# Phosphoheptose isomerase: notes on a two-helix minibinder

The target is phosphoheptose isomerase; the sequence used may be a single domain of it.

Target sequence: MKTVRERIRESTKTLAALSVHAERISEITCAVGESLRRGGKLLVFGNGGSAVQAEHVAAELVVRLRRERQALPAVALTTSTAILSATANDYSFEDVFSRQLEALASFGDIVLALSTSGNSPNVLKGIETANALQLKTIALLGKGGGKLKGRADLELIVDSNSTERIQEAHLLILHIIAEMIESAFCNEQSGHS

Starting binder, the first reference: GERERREEIARLEGLIALSLRRLARYIRQNPDASPEEVREVAEMHGRYVARVSREVERLREAA

Modelled complex:
């Protein structure tokens, strides 16, 4: 039975190990920034706790993290109860992200999928659809990557088998991305008049 | 089995069709795009379609 202290230590180790991914996180941040500069938008999705994380990072770009700047286009595909329920009812829950990508994505948009297991069918179909649409794709994964391994243009697999520890790492990565994007855009987007 | 193989072929052909429909939409919606820009987008879709088409052929030959 793990103690509270042991759980905190596990999280600290998981987060510290993310330093080996520093170049990949920078690469992902640059890819998102480039899409946004060209007039594209970030489309983000995942299930469960990852659905909340998708909504979280979208809010930080649309509104702000902490510095005043122009709104940046980001959409979480996890928030419309009407779209989610109608898609699940009329087609399949597997289609809830891919259907929205087909309808809402434009050339130059960038996709960010979040999956701790890499095995969720609706996330896999989302990435496959984004690839068919020729969108740039990013996957934040864990547990060795699952079926999603090798499917996105950029991937980061957190070295943990614990869903909770993986989601803590994903949140840190998402915060770093949002912070660096915001910093880059404080000068560039605000110069628009 | 054979039903699973046919279902996988149909799935992959659906992705090919989706990619081609998106390229056609891009061309219709961007009549003023430069020839270089159009060529780049067409090549991106073409590489994808070629890759997926090879897998479909592999699955058909495995029958």
């Amino acid at each position: 039975m793990k103690t509270v202290r042991e759980r905190i230590r596990e999280s600290t180790k998981t987060l510290a190990a993310l330093s080996v991914h520093a170049e990949r996180i920078s690469e992902i941040t640059c890819a998102v920034g480039e899409s946004l500069r060209r007039g594209g938008k970030l489309l983000v999705f995942g299930n469960g706790g990852s659905a909340v994380q998708a909504e979280h990072v979208a809010a930080e770009l649309v509104v702000r993290l902490r510095r005043e700047r122009q709104a940046l286009p980001a959409v979480a595909l996890t928030t419309s109860t009407a779209i989610l329920s109608a898609t699940a009812n009329d087609y399949s829950f597997e289609d809830v992200f891919s259907r929205q990508l087909e309808a809402l994505a434009s050339f130059g948009d960038i996709v960010l999928a979040l999956s701790t297991s890499g095995n969720s069918p609706n996330v896999l179909k989302g990435i496959e659809t984004a690839n068919a649409l020729q969108l740039k794709t990013i996957a934040l994964l864990g547990k060795g990557g699952g079926k999603l391994k090798g499917r996105a243009d950029l991937e980061l697999i957190v070295d943990s088998n614990s869903t909770e520890r993986i989601q803590e790492a994903h949140l840190l990565i998402l915060h770093i991305i949002a912070e660096m994007i915001e910093s880059a855009f404080c000068n560039e987007q605000s110069g628009h008049s | 089995g054979e039903r699973e193989r046919r279902e996988e072929i149909a799935r992959l052909e659906g992705l090919i069709a989706l990619s081609l429909r998106r390229l056609a939409r891009y061309i219709r919606q961007n009549p003023d795009a430069s020839p270089e820009e159009v060529r780049e987008v067409a090549e991106m879709h073409g590489r994808y379609v070629a890759r997926v088409s090879r897998e479909v052929e592999r699955l058909r030959e495995a029958a």

Every structure and every ranking below is computed, and no binding has been measured.

## Helix 1 beside Glu102 and Glu128

The first design carries the substitution Arg21Tyr in the binder's helix 1. It ranks far lower than the reference, which stays as it was. In the reference, Arg21 only grazes the target's Glu102. With tyrosine, the model finds no placement it can trust, so the new contacts cannot be read. One plausible reason is charge: arginine is positive and suits a glutamate neighbor, while tyrosine is neutral.

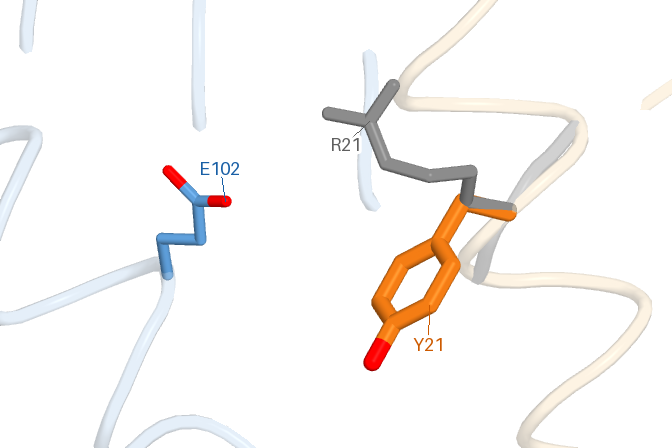
Arg21Tyr in close-up, laid onto the earlier design's pose, with the old side chain gray, the new one orange and the target's Glu102 blue. In every panel, a dashed line is a polar contact in that particular model; some don't hold up in repeat predictions, and the text doesn't count them.

The next design has Leu15Ala, one step along the same helix. It ranks far lower, and the reference is kept. Leu15 lies against the target's Glu128 and Ala132; the alanine version has no reliable predicted pose. Alanine is much smaller than leucine, so lost hydrophobic contact is a likely cause.

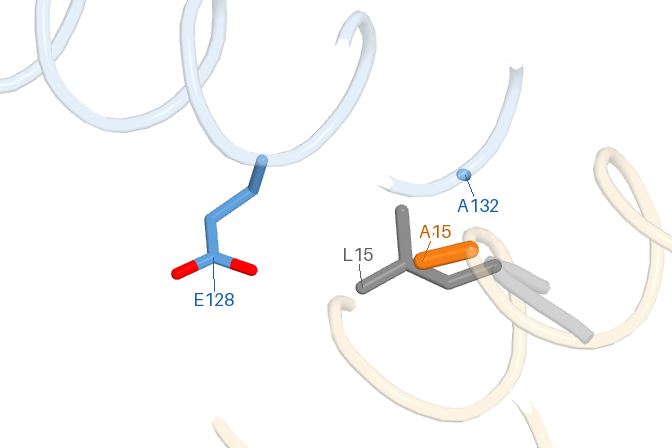
Close-up of Leu15Ala with the target's Glu128 and Ala132.

## Helix 2 over Phe107, Leu133 and Gln134

His45Arg moves the work to the binder's helix 2. This design ranks far lower and is set aside. His45 sits on the target's Leu133 and Gln134, and once arginine replaces it the predicted placement becomes uncertain. Arginine is longer and carries a full positive charge, which probably fits poorly beside a greasy leucine.

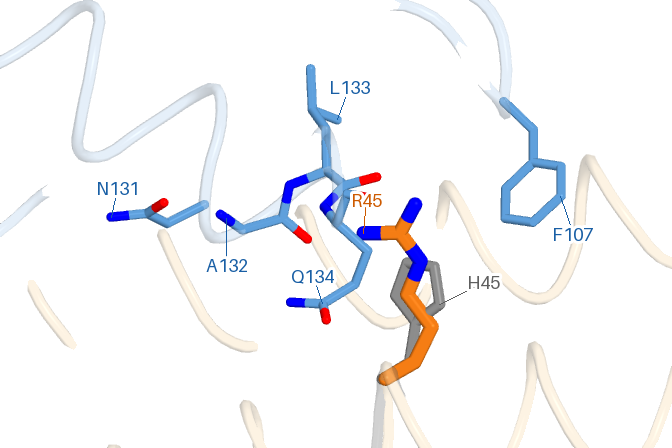
Close-up of His45Arg, laid onto the earlier design's pose, with the target's Phe107, Asn131, Ala132, Leu133 and Gln134.

The following design tests Val41Pro, also in helix 2. It ranks higher than the reference and becomes the new reference. Position 41 touches the target's Phe107 before and after the change. Elsewhere, the binder's Leu18 now reaches Ala132, Glu40 reaches Phe107, and Tyr48 adds Gln134 to its contacts. Proline often disturbs a helix, yet here the contact survives; the fuller packing around it may account for the gain.

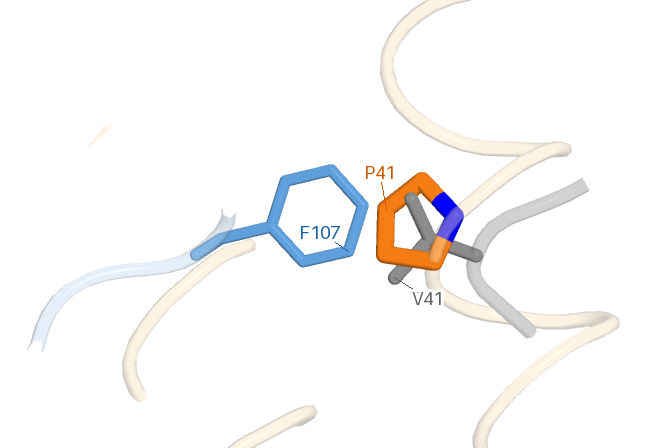
Close-up of Val41Pro with the target's Phe107.

## Helix 1 along Glu128, Ala132 and Gln134

With Pro41 in place, Leu15Val returns to helix 1. The design ranks far lower, and the reference does not change. Leu15 again starts against the target's Glu128 and Ala132, and again the replacement leaves no dependable pose. Valine is hydrophobic but smaller than leucine, so this result, like the alanine one, suggests that side-chain size matters here.

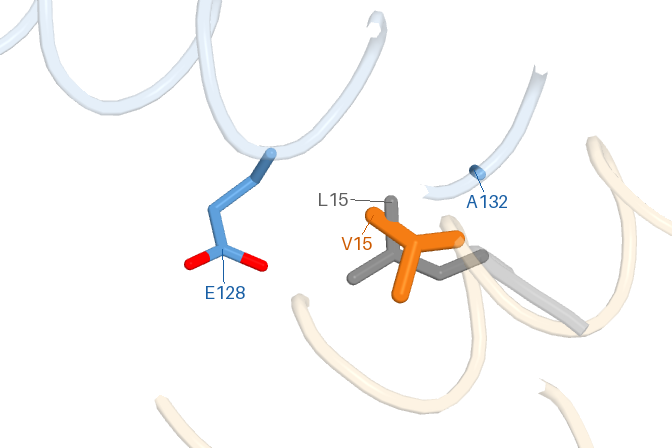
Close-up of Leu15Val with the target's Glu128 and Ala132.

Ser19Asn comes next, on the same helix. It ranks far lower and is not carried forward. The serine side chain hydrogen-bonds to the backbone of the target's Ala132 and rests on that residue. Asparagine keeps all of this and adds a hydrogen bond to Gln134. Meanwhile Leu18 loses Ala132, and Glu40 and Pro41 lose Phe107. Asparagine's larger size may disturb the neighboring packing, though the contacts alone do not settle why the drop is so large.

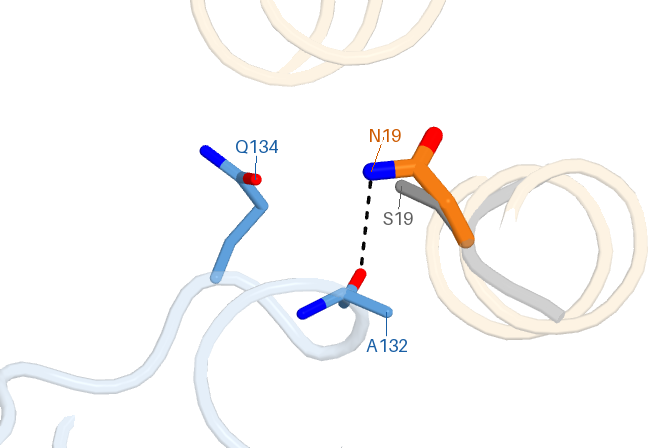
Close-up of Ser19Asn with the target's Ala132 and Gln134.

Gly14Lys alters another helix 1 position. The design ranks level with the reference, which is retained. Neither glycine nor lysine makes a steady contact with the target, so a flat result is what one would expect from a residue outside the interface.

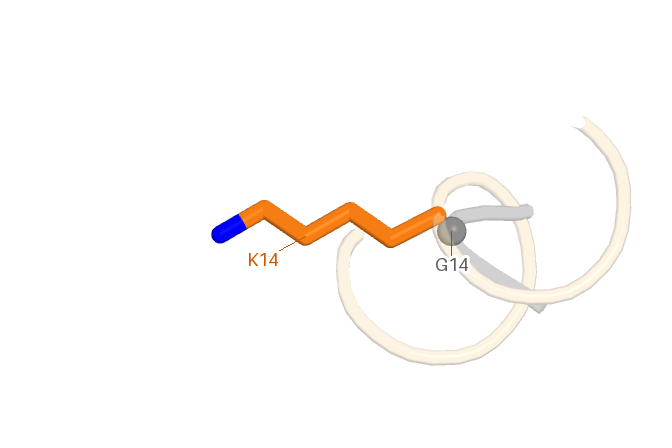
Close-up of Gly14Lys, where no target residue is close enough to be drawn.

Leu18Tyr changes a residue in the middle of the helix 1 contact surface. It ranks far lower, leaving the reference in place. Leu18 packs against the target's Glu102, Ala132 and Leu133, whereas the tyrosine design has no pose that can be relied on. Tyrosine is bulkier and has a polar hydroxyl, so it may not fit the space that leucine fills.

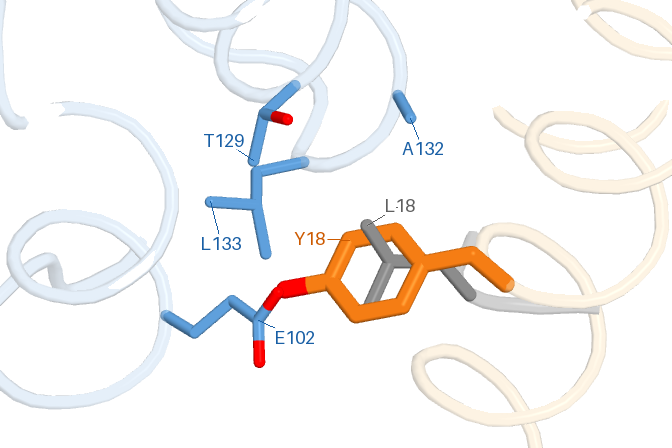
Close-up of Leu18Tyr with the target's Glu102, Thr129, Ala132 and Leu133.

## Tyr48 and Met44 on helix 2, Arg11 and Ser19 on helix 1

Tyr48Leu removes an aromatic ring from helix 2. The design ranks far lower, and the reference holds. Tyr48 lies across the target's Asn131, Ala132 and Gln134; with leucine, the model is unsure how the binder sits. Leucine is hydrophobic but has neither the ring nor the hydroxyl, and this mixed surface of polar and nonpolar residues may favor having them.

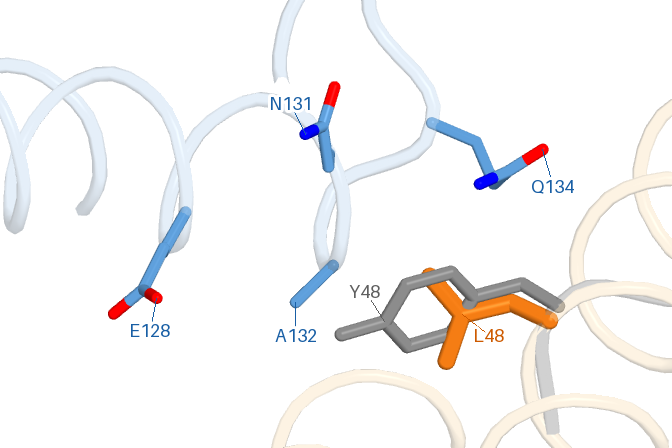
Close-up of Tyr48Leu, laid onto the earlier design's pose, with the target's Glu128, Asn131, Ala132 and Gln134.

Arg11Leu sits near the start of helix 1. It ranks far lower and is dropped. Arg11 forms a salt bridge with the target's Glu128. Leucine finds no lasting partner on the target, and Leu18 also loses its contact with Ala132. An uncharged side chain cannot pair with glutamate, which offers a simple explanation for the fall.

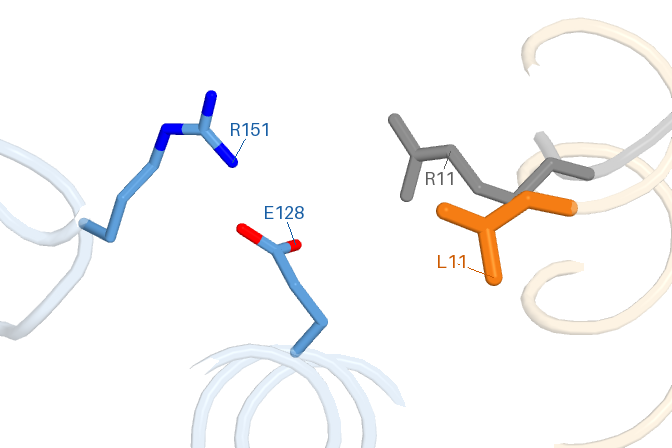
Close-up of Arg11Leu with the target's Glu128 and Arg151.

Met44Val shortens a helix 2 side chain. This design ranks far lower, so the reference remains. Met44 touches the target's Phe107 and Gln134, while valine keeps only Gln134. The smaller side chain probably gives up useful contact with the phenylalanine ring.

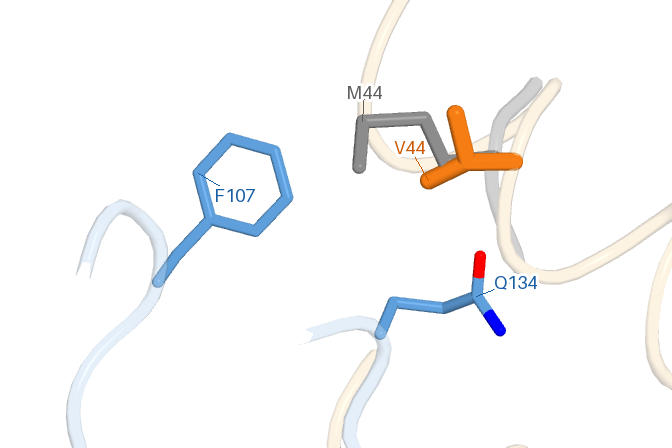
Close-up of Met44Val with the target's Phe107 and Gln134.

Ser19Leu revisits the serine of helix 1. It ranks far lower, and the reference is unchanged. The serine's hydrogen bond to the backbone of the target's Ala132 is beyond leucine's chemistry, and the new complex has no trustworthy pose. Since asparagine keeps that bond and also falls, the small size of serine may matter as well as its polarity.

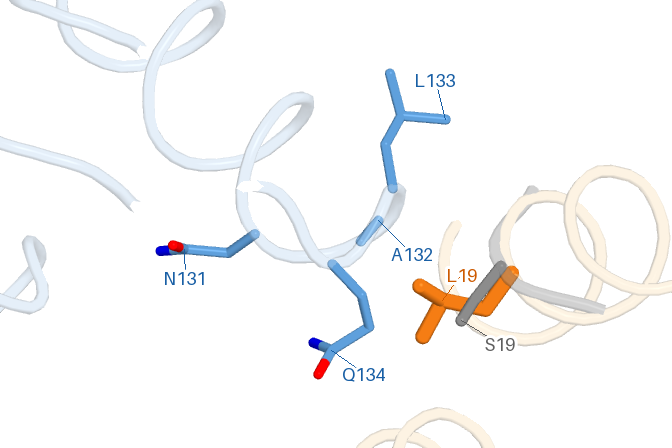
Close-up of Ser19Leu, laid onto the earlier design's pose, with the target's Asn131, Ala132, Leu133 and Gln134.

## Position 22 and Tyr48, around Phe107 and Asn131

Arg22Asn substitutes a shorter polar residue in helix 1. The design ranks about level with the reference, which is kept. Arg22's side chain hydrogen-bonds to the backbone of the target's Glu102 and Ala105 and packs on Leu133; asparagine retains only the Leu133 contact. Nearby, Arg21 gains a salt bridge with Glu102, and Arg25 gains a hydrogen bond to that residue's backbone. These new polar contacts may offset the ones lost.

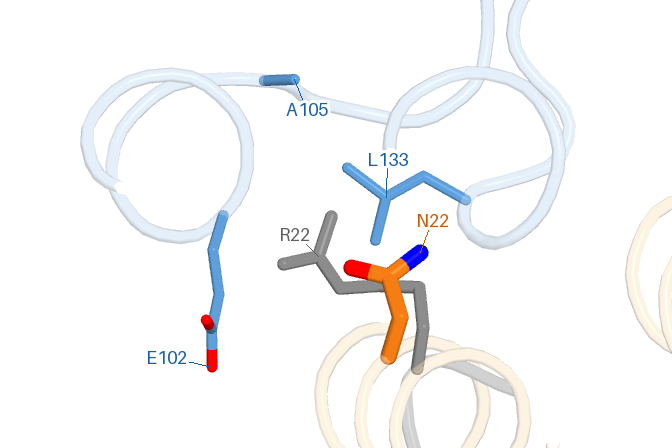
Close-up of Arg22Asn with the target's Glu102, Ala105 and Leu133.

Tyr48Arg puts a positive charge on helix 2. It ranks far lower, and the reference stands. Tyrosine's packing on the target's Asn131, Ala132 and Gln134 gives way to an arginine whose position cannot be predicted with confidence. Like leucine, arginine lacks an aromatic ring, which fits the idea that the ring is useful here.

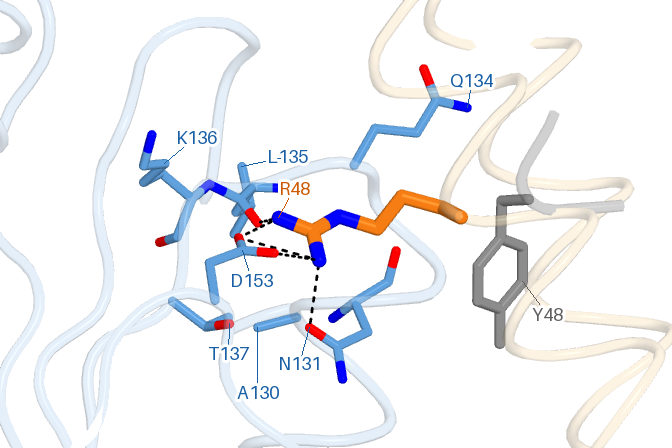
Close-up of Tyr48Arg with the target's Ala130, Asn131, Gln134, Leu135, Lys136, Thr137 and Asp153.

Tyr48His keeps an aromatic ring at that position. The design still ranks far lower and is not adopted. The same tyrosine contacts are at stake, and the histidine complex again lacks a secure pose. Histidine's ring is smaller and more polar, so aromaticity alone seems not to be enough.

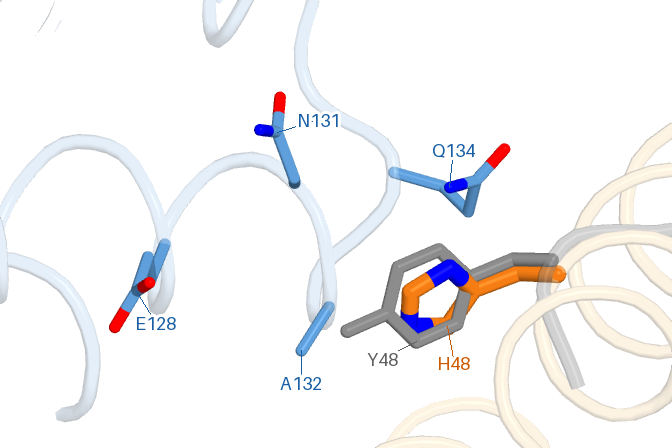
Close-up of Tyr48His, laid onto the earlier design's pose, with the target's Glu128, Asn131, Ala132 and Gln134.

Arg22Phe brings a large aromatic side chain to helix 1. It ranks higher and becomes the reference, now carrying both Pro41 and Phe22. Arginine's hydrogen bonds to the backbone of Glu102 and Ala105 are gone, but phenylalanine packs on the target's Ala105, Ser106, Phe107, Leu133 and Leu135. Arg21 gains a salt bridge with Glu102, and Arg25 hydrogen-bonds to the backbone of Glu102 and Ala105. Leu18 loses Ala132. Because asparagine brought some of the same arginine contacts without a rise, the broad hydrophobic packing is the likelier source of the gain.

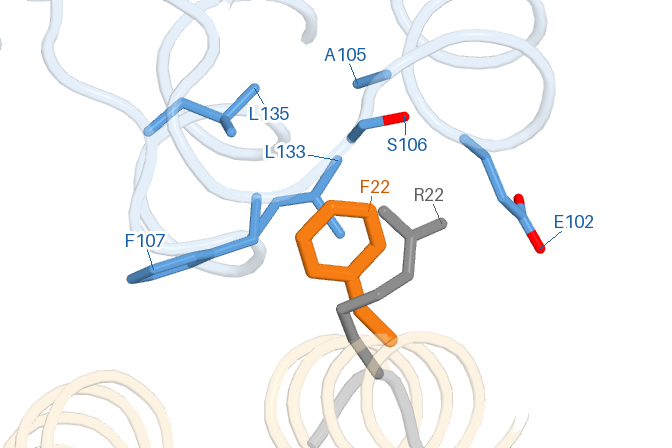
Close-up of Arg22Phe with the target's Glu102, Ala105, Ser106, Phe107, Leu133 and Leu135.

## Met44 and Tyr48 beside the new Phe22

Met44Tyr is tried with Phe22 present. The design ranks far lower, and the reference stays. Methionine and tyrosine both pack on the target's Phe107 and Gln134, so the listed contacts do not explain the fall. Tyrosine's bulk may be awkward here, but that is only a guess.

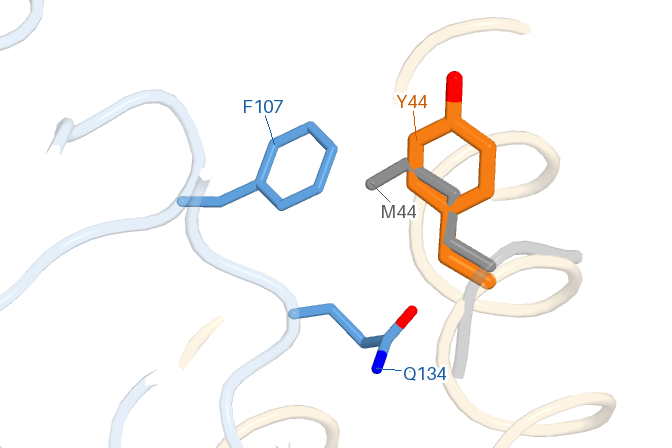
Close-up of Met44Tyr with the target's Phe107 and Gln134.

Tyr48His is repeated on this newer reference. It ranks far lower once more and is not kept. This time the pose can be read: histidine still packs on the target's Ala132 and Gln134 and gains a hydrogen bond to Gln134, but it loses Asn131. The smaller ring may cover too little of the surface for the extra bond to compensate.

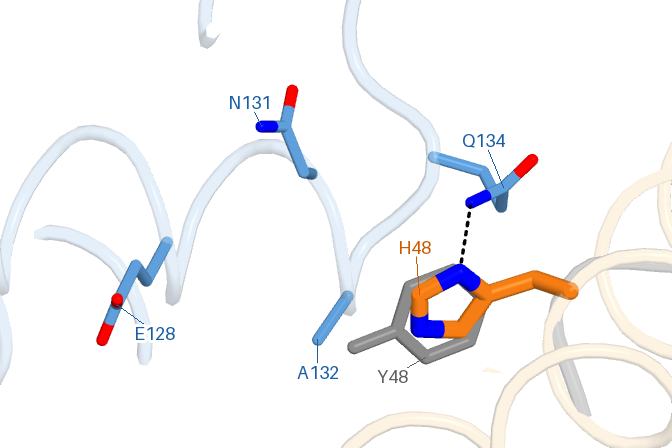
Close-up of Tyr48His with the target's Glu128, Asn131, Ala132 and Gln134.

## The whole interface

The best design overall is the reference with Val41Pro and Arg22Phe. It ranks far higher than the starting binder, and its interface is predicted with confidence.

Best design: GERERREEIARLEGLIALSLRFLARYIRQNPDASPEEVREPAEMHGRYVARVSREVERLREAA

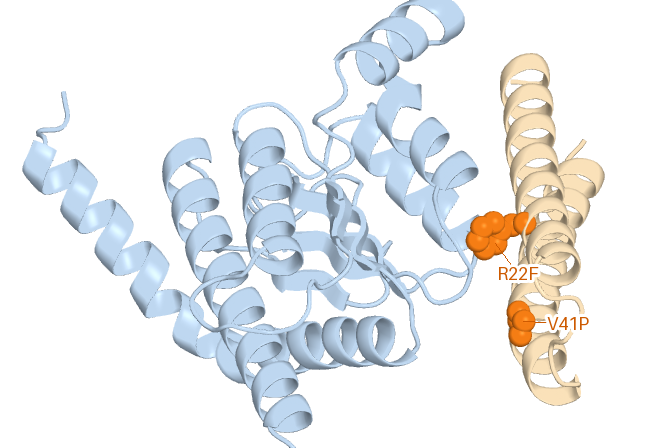
The whole final complex, with the target pale blue, the binder pale orange and the side chains that differ from the start shown as orange spheres.

## What this target wants from a binder

The predictions favor a binder whose helix 1 joins hydrophobic packing to well-placed charge. Leucine is favored at positions 15 and 18: smaller side chains fail at 15, and tyrosine fails at 18. Position 22 favors a large aromatic side chain that can spread over the target's Ala105 to Phe107 loop, Leu133 and Leu135.

Around that packing, arginine is favored at position 11, facing Glu128, and at position 21, near Glu102. Position 19 favors serine, small and able to hydrogen-bond to the backbone of Ala132; neither a larger polar residue nor a larger hydrophobic one replaces it.

On helix 2, the predictions favor proline over valine at 41 and methionine at 44, near Phe107. They also favor histidine over arginine at 45, and tyrosine at 48 against Asn131, Ala132 and Gln134. Leucine, arginine and histidine all fail at 48, so neither greasiness, charge nor a smaller ring is a sufficient substitute.

The changes to avoid are those that shrink the hydrophobic contacts, remove the charge facing a glutamate, or crowd Ser19. An added hydrogen bond is no guarantee of a higher predicted rank, as Ser19Asn and the second Tyr48His show. Position 14, away from the interface, appears tolerant, though only lysine was tried there.